# Mutating a minibinder against a NIPSNAP domain

The surface this binder covers spans helices, strands and a loop of its target, a NIPSNAP domain-containing protein from Actinomycetota. It mixes charged side chains with aromatic and aliphatic ones.

Target sequence: MATVQLRRYELVPDELDAFVAWFPRIVPVREKYGFRVLFAYLDREQNQFVWAVAHDGDFEAALEVYNASPERAAVFADQPKRVAEMHLSYVEPLVG

Starting binder, 91 residues: QNKKKLITKKEFLKLLDKALKIAKKQGFDKKDLEEIKEKFKNGLSNYKPKETSEKKTLRKLSITIGDYDEFGGNRYSDEEVFNLFKKRLSR

Computed backbone of the complex, before any changes:
């Protein structure tokens, strides 16, 4: 059974477009380290970004390896903080 | 250090320091790491000693630091940071 982590962000005002332009760089790094990006949606009305990642094995072991990766470090290098609030949770899929 | 034991507040703080050193070597932002450290220390009054291994505790601290820091670092209250860690430890 896959483990799914939901990630919900309130974005810093006026940083939405820059965040959206930058965010796709993360997807291939997550995939390289065994995660599937299930969806990634921008809610422009609420200035929020919501996405979910899944892993079929030991999610937190994979996360540990991903956090240590040079690819992740390169994606976040010199990036300003664009997230004002971040809410993370493990969730259960109901559909799909 | 895989054997389960009651991890005291003092032992927890030592493991936190070790996790922060690991995160620093991984290239996480120094300012974010200091902020996360203070949030864990400020929320420590809510820590109840838990029977678990030091290896598991260190792993859960490391991934909590990484998740918290990934996009901004300083967005949770002191209690919320500690609660995120506790949720992970119970898994």
């Amino acid at each position: 059974m896959a483990t799914v982590q939901l990630r919900r962000y309130e974005l810093v005002p006026d940083e939405l477009d820059a965040f959206v332009a930058w965010f796709p760089r993360i997807v291939p790094v997550r995939e390289k380290y065994g995660f599937r990006v299930l969806f990634a949606y921008l809610d422009r009305e609420q200035n929020q970004f919501v996405w979910a990642v899944a892993h079929d094995g030991d999610f937190e072991a994979a996360l540990e390896v991903y956090n240590a990766s040079p690819e992740r470090a390169a994606v976040f290098a010199d990036q300003p903080k664009r997230v004002a609030e971040m809410h993370l949770s493990y969730v259960e899929p109901l559909v799909g | 250090q895989n054997k389960k034991k009651l991890i005291t507040k003092k032992e927890f703080l030592k493991l936190l320091d070790k996790a922060l050193k690991i995160a620093k070597k991984q290239g996480f932002d120094k300012k974010d790491l200091e902020e996360i450290k203070e949030k864990f220390k400020n929320g420590l009054s809510n820590y109840k000693p838990k029977e678990t291994s030091e290896k598991k505790t260190l792993r859960k601290l490391s991934i909590t630091i990484g998740d918290y820091d990934e996009f901004g670092g300083n967005r949770y209250s002191d209690e919320e940071v500690f609660n995120l860690f506790k949720k992970r430890l119970s898994r």

Structures and effects on binding are all computed predictions, not measurements. Each mutant is built from and compared with the parent, the best design so far, and its mutations are dropped unless it becomes the new parent.

## F28Y/I63N/F71M

How does this mutant bind compared with the parent?

Prediction: More tightly, and it becomes the parent. In the binder's third helix, Ile63 only packed against the target, whereas Asn63 hydrogen-bonds to target Glu60 and the backbone of Glu60 and Glu64. Binder loop residue Met71 fills much the same hydrophobic pocket as Phe71, including target Tyr9, Trp22 and Val83. Binder Tyr28 keeps target Arg72 but loses Asn67. The new hydrogen bonds may help, though no mutation is isolated.

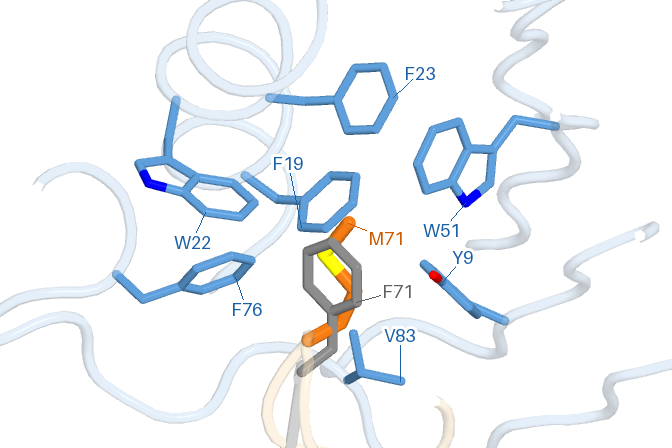
F71M near target Tyr9, Trp22, Phe76 and Val83, with the old side chain gray, the new one orange and target residues blue. Each close-up shows one of several predicted models, with close polar atoms joined by dashes; the text follows the consensus of the predictions, so the two can differ.

## R88Y

How does binding shift, if at all, with R88Y?

Prediction: It shifts far downward, with no reliable pose. Arg88, in the binder's fourth helix, forms a salt bridge with target Glu60 and a hydrogen bond with target Tyr90. Tyrosine lacks the positive charge, which probably explains the loss.

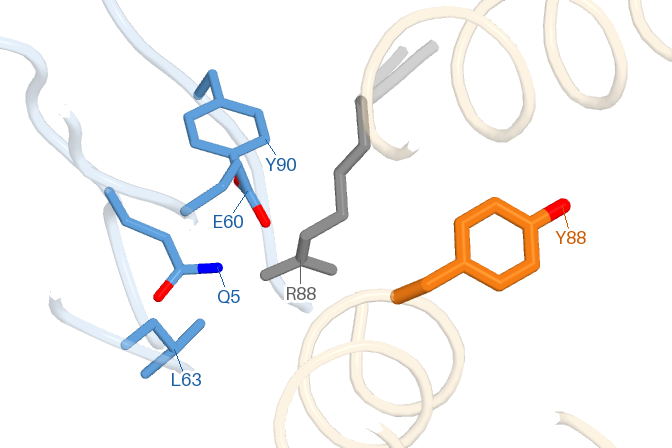
R88Y laid onto the parent's pose, near target Glu60 and Tyr90.

## Y68I/M71E/R91G

Would these mutations tighten or loosen the grip on the target?

Prediction: Neither, likely, so the parent stays. Binder Glu71 trades much of methionine's packing for a salt bridge with target Arg7 and a hydrogen bond with Tyr9. Binder Gly91 gives up arginine's contacts with target Thr3 and Tyr90, while binder position 68 only grazes target Met86 either way. Gains and losses may cancel.

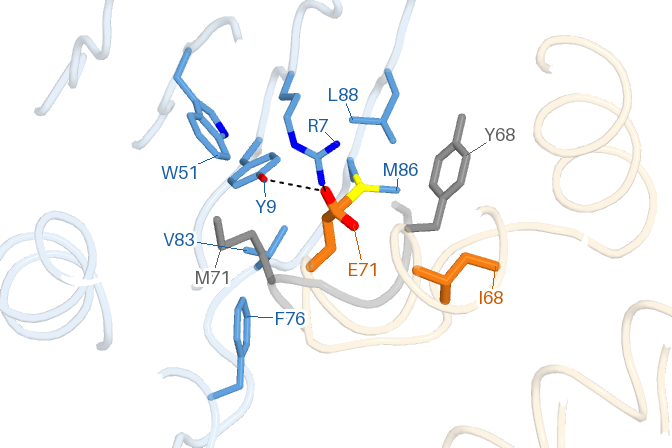
M71E and Y68I near target Arg7, Tyr9, Val83 and Met86.

## Y28R/N63I/R88K/R91W

Does this mutant improve binding?

Prediction: No, it makes binding far worse, and no dependable pose emerges. Binder Ile63 cannot make asparagine's side-chain hydrogen bonds, and Lys88 keeps arginine's charge without its broad hydrogen-bonding group. The binder residues touching target Arg72 and Thr3 also change, so blame cannot be assigned.

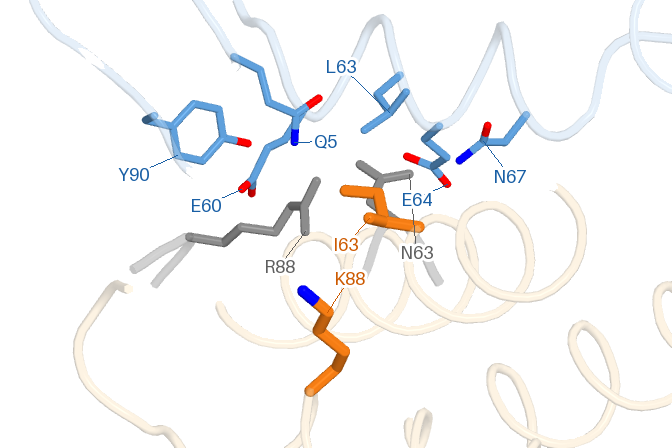
N63I and R88K near target Glu60, Glu64 and Tyr90.

## R59E/E80F/R88I

Does this mutant leave binding unchanged?

Prediction: No, binding falls sharply and the pose becomes uncertain. Arg59, in the binder's third helix, pairs with target Glu64, and binder Arg88 with target Glu60. Replacing both, one with an acid, plausibly spoils the match to this acidic helix. Binder Phe80 also removes the group that hydrogen-bonds to target His87.

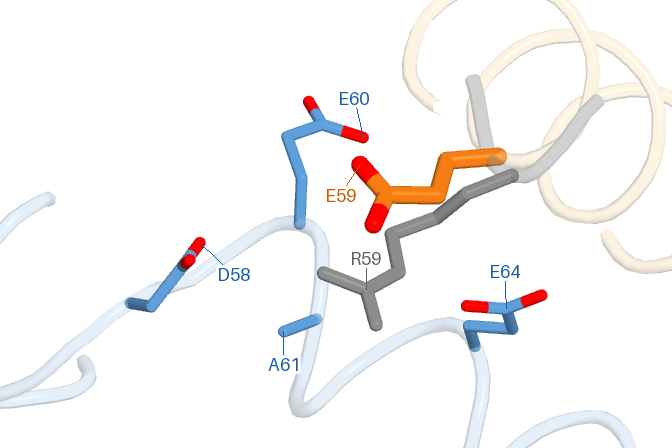
R59E near target Asp58, Glu60 and Glu64.

## R91F

How does R91F compare with the parent?

Prediction: It binds more weakly. The binder's terminal Arg91 hydrogen-bonds to target Thr3 and rests on Tyr90, while phenylalanine finds no lasting contact. That may be the cost, although the mutant containing Gly91 lost the same contacts and held level.

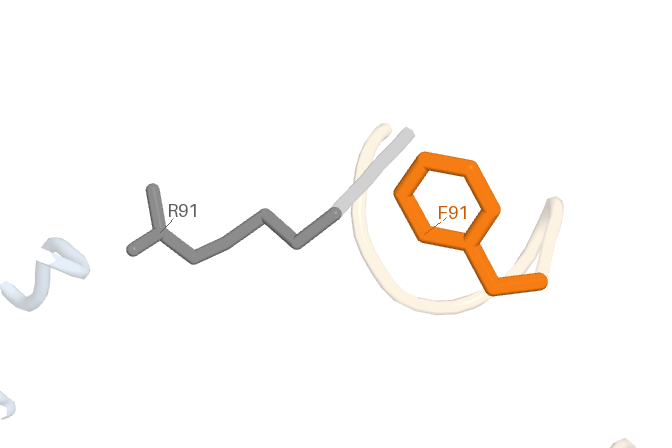
R91F with the parent laid onto the new pose and no target residue close enough to draw.

## E80A

Which way does binding move, if at all, with E80A?

Prediction: Upward, and the mutation is carried forward. In the binder's fourth helix, Glu80 hydrogen-bonded to target His87, whereas alanine has no steady contact. The contacts do not explain the gain.

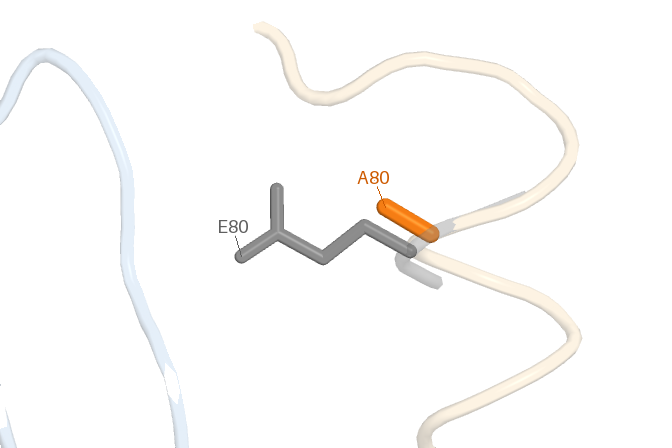
E80A with the parent laid onto the new pose and no target residue close enough to draw.

## Q26T/D69R/M71Q

Would this mutant tighten or loosen the grip?

Prediction: Loosen it greatly, leaving no trustworthy pose. Binder Asp69 pairs with target Arg72, so an arginine there could turn attraction into repulsion. The other mutations confound that reading: they replace binder Gln26, which lies against target Ala68, and binder Met71, which in this parent only brushes target Val83.

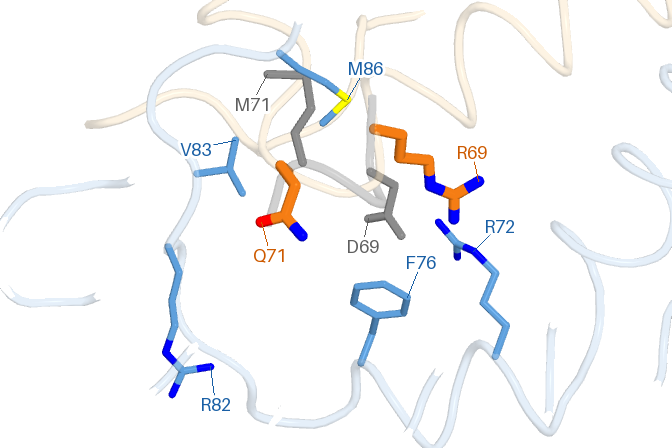
M71Q and D69R near target Arg72, Phe76 and Val83.

## Y28F/E70K/K87Q/R91V

Do these mutations improve binding?

Prediction: No, binding is far worse, without a settled pose. Glu70, in the binder's third helix, bridges target Arg7 and Arg30, so lysine there is a likely culprit. Binder Phe28 also lacks the hydroxyl of Tyr28, which hydrogen-bonds to the backbone of target Asn67. Binder Val91 replaces the partner of target Thr3, while Lys87 had little contact to lose.

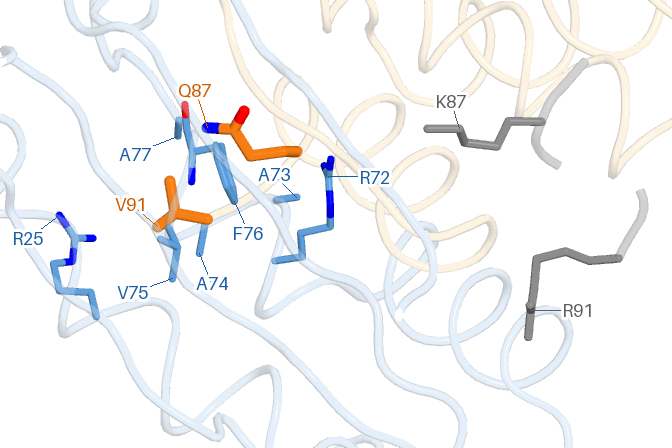
R91V and K87Q laid onto the parent's pose, near target Arg25, Arg72 and Phe76.

## M71E

Does M71E leave binding unchanged?

Prediction: No, binding drops steeply, and the binder cannot be placed with confidence. Binder Met71's faint contact with target Val83 does not explain so large an effect. Glutamate was tolerated alongside Y68I/R91G in the parent that had Glu80, so its effect apparently depends on the surrounding sequence.

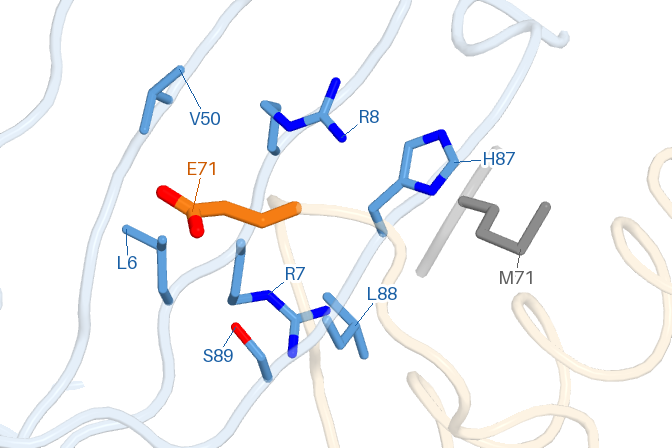
M71E laid onto the parent's pose, near target Arg7, His87 and Leu88.

## E11D/D32E/G66A/Y76R

How does this mutant bind relative to the parent?

Prediction: More tightly, making it the new parent. Binder Ala66 packs against target Asn67, where glycine made a backbone hydrogen bond to target Arg72. Binder Arg76 gives up tyrosine's hold on target Met86, Glu32 keeps the salt bridge to target Lys81, and position 11 stays off the interface.

The pose shifts, and binder Asn63, Asp67 and Asp69 gain contacts with target Asn67, Met86 and Lys81, respectively, while Asp69 loses target Arg72. The benefit may come from this reseating, but no single mutation can be credited.

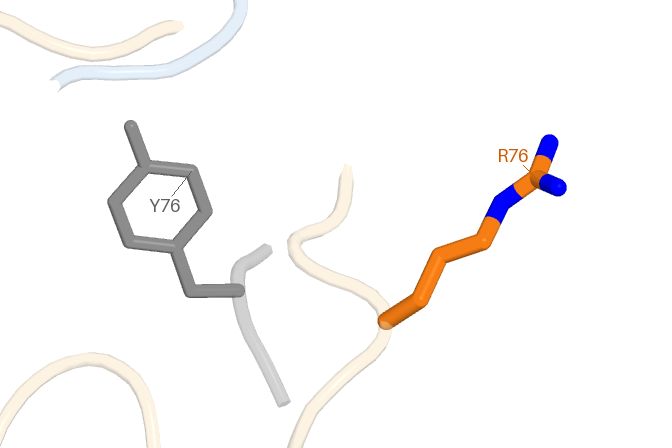
Y76R with the parent laid onto the new pose and no target residue close enough to draw.

## Y28M/K60Q/M71L/R91H

How does binding shift, if at all, with this mutant?

Prediction: Far downward. Binder Leu71 touches target Val83, Glu85 and Met86 just as methionine does. Binder His91 loses target Thr3 and Tyr90, while Tyr28 and Lys60 had only marginal contacts to give up. These modest changes leave the size of the drop unexplained.

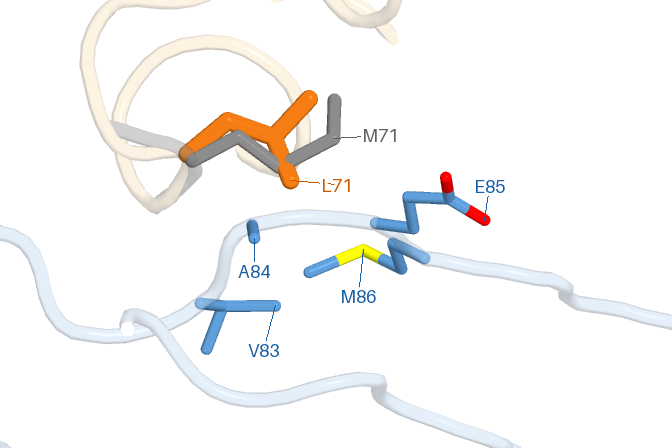
M71L near target Val83, Glu85 and Met86.

## I22K/T52I

Would I22K/T52I tighten or loosen the grip?

Prediction: Tighten it, and both mutations are kept. In the binder's first helix, Ile22 had no lasting contact, but lysine reaches target Glu64 to form a salt bridge. Binder loop position 52 stays off the interface, and binder Asp67 loses target Leu88. The added charge pair is the likeliest cause, though it is not tested alone.

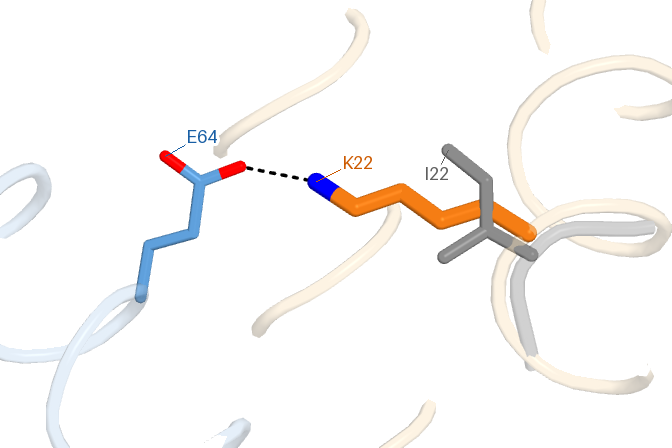
I22K near target Glu64.

## E32D/R59K/K87E/R88Q

Does this mutant improve binding?

Prediction: No, it makes binding much worse. Binder Gln88 loses target Glu60, Asp32 loses target Lys81, and Glu87 loses target Leu88. Binder Lys59 still pairs with target Glu64 but packs less widely than arginine. The pose shifts, breaking binder Lys22's salt bridge, and a new one from binder Lys60 to target Glu60 apparently cannot compensate.

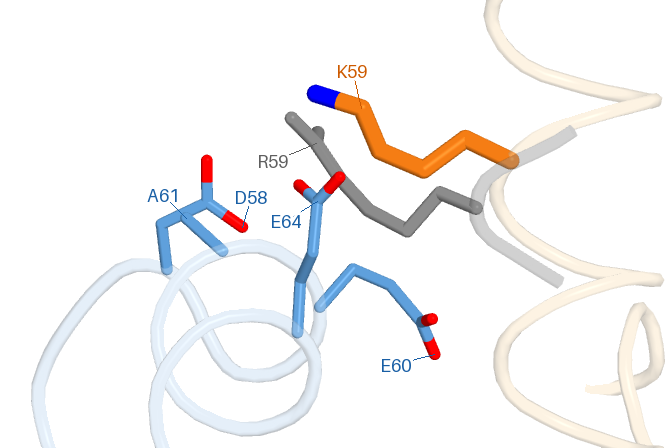
R59K near target Asp58, Glu60 and Glu64.

## L84F

Does L84F leave binding unchanged?

Prediction: Yes, roughly, so the parent stays. In the binder's fourth helix, Leu84 packs against target Met86 and Leu88, and phenylalanine keeps only Met86. Binder Tyr28 gains hydrogen bonds while Lys87 and Arg88 lose packing. The larger side chain seems to redistribute contacts without net benefit.

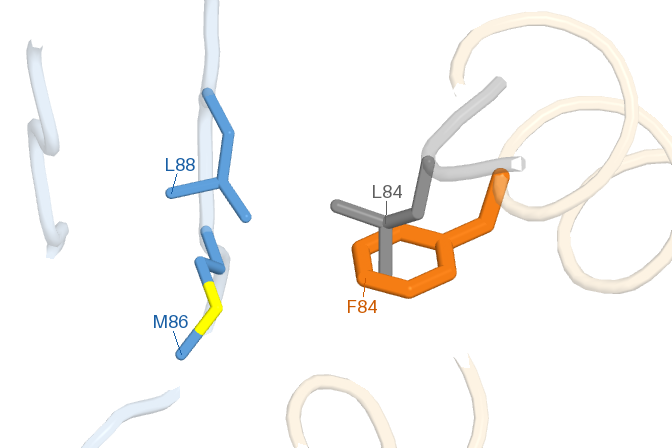
L84F near target Met86 and Leu88.

## Q26V/K31E/K50V/R75S

How does this mutant compare with the parent?

Prediction: It binds more tightly and becomes the parent. Binder Val26 packs against target Ala68, which glutamine only grazed. In a binder loop, Ser75 hydrogen-bonds to the backbone of target Ala84, where arginine had no steady contact. Binder Tyr28 gains hydrogen bonds to target Asn67 and Arg72, although Glu32 loses target Lys81. Binder positions 31 and 50 stay off the interface. The two smaller side chains may fit more closely, but neither is isolated.

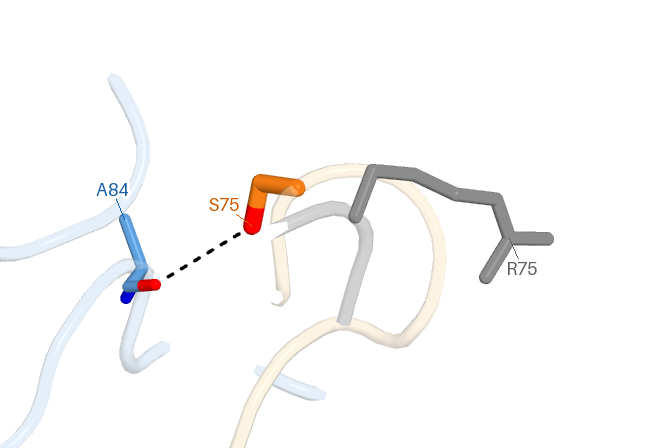
R75S near target Ala84.

## D69V/L84F

Which way does binding move, if at all, with D69V/L84F?

Prediction: Downward. Binder Val69 keeps the backbone hydrogen bond to target Lys81 but loses aspartate's salt bridge, even as binder Glu32 regains one. Binder Phe84 touches target Met86 as well as Leu88, and binder Met71 leaves target Val83. Since L84F was neutral in the previous parent, losing Asp69 is the likelier cause.

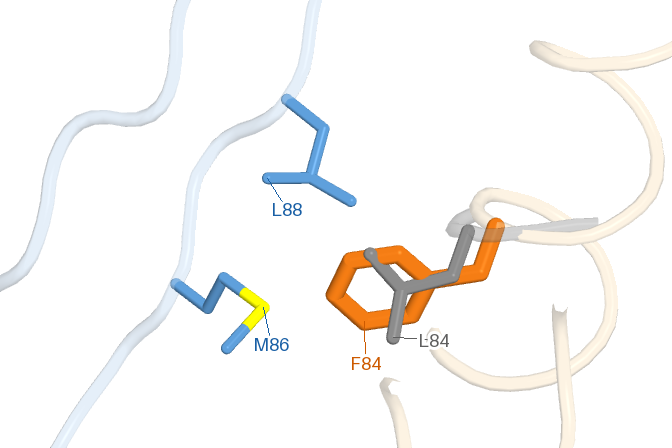
L84F near target Met86 and Leu88.

## N74S/R88Q

Would N74S/R88Q tighten or loosen the grip?

Prediction: Loosen it greatly. Binder loop position 74 has no steady contact either way, but Gln88 only skims target Glu60, with which arginine formed a salt bridge. Binder Asn63 also loses a hydrogen bond to that glutamate. Binder Lys60 again pairs with it instead, apparently without making up for the arginine.

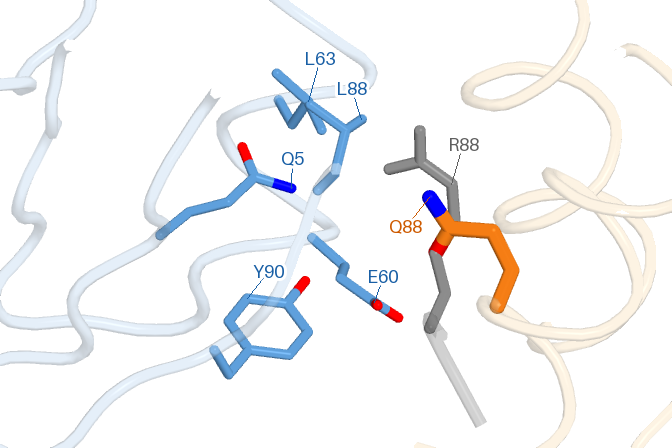
R88Q near target Glu60, Leu63 and Tyr90.

## The best design

The best design combines F28Y/I63N/F71M, E80A, E11D/D32E/G66A/Y76R, I22K/T52I and Q26V/K31E/K50V/R75S. It is predicted to bind far better than the starting binder, with a confidently modelled interface.

Final sequence: QNKKKLITKKDFLKLLDKALKKAKKVGYDKEELEEIKEKFKNGLSNYKPVEISEKKTLRKLSNTIADYDEMGGNSRSDEAVFNLFKKRLSR

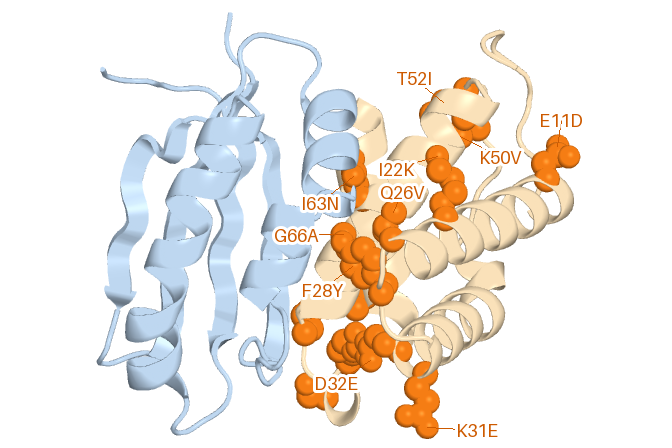
The final complex, with the target pale blue, the binder pale orange and side chains that differ from the start as orange spheres.

## What this target wants

The predictions favor positive charge facing target Asp58, Glu60 and Glu64, supplied by binder Lys22, Arg59 and Arg88, with binder Asn63 hydrogen-bonding along the same helix. Arg88 has the strongest support: every mutant replacing it is predicted to bind far worse, even the one with lysine.

Opposite target Arg7, Arg72 and Lys81, they favor acids, at binder positions 67, 69 and 70. Compact binder side chains fit against target Ala68 (Val26), Asn67 (Ala66) and Ala84 (Ser75), and binder Tyr28 adds hydrogen bonds nearby. Binder Met71 and Leu84 provide hydrophobic packing along target Val83 to Leu88, and binder Arg91 rests on target Tyr90. Most of these preferences are inferred from mutations made together.

The predictions argue against replacing binder Arg88, reversing the charges at binder positions 59, 69 or 70, or putting phenylalanine at 91. Glutamate at binder position 71 is risky, and extra bulk at 84 brings no predicted gain.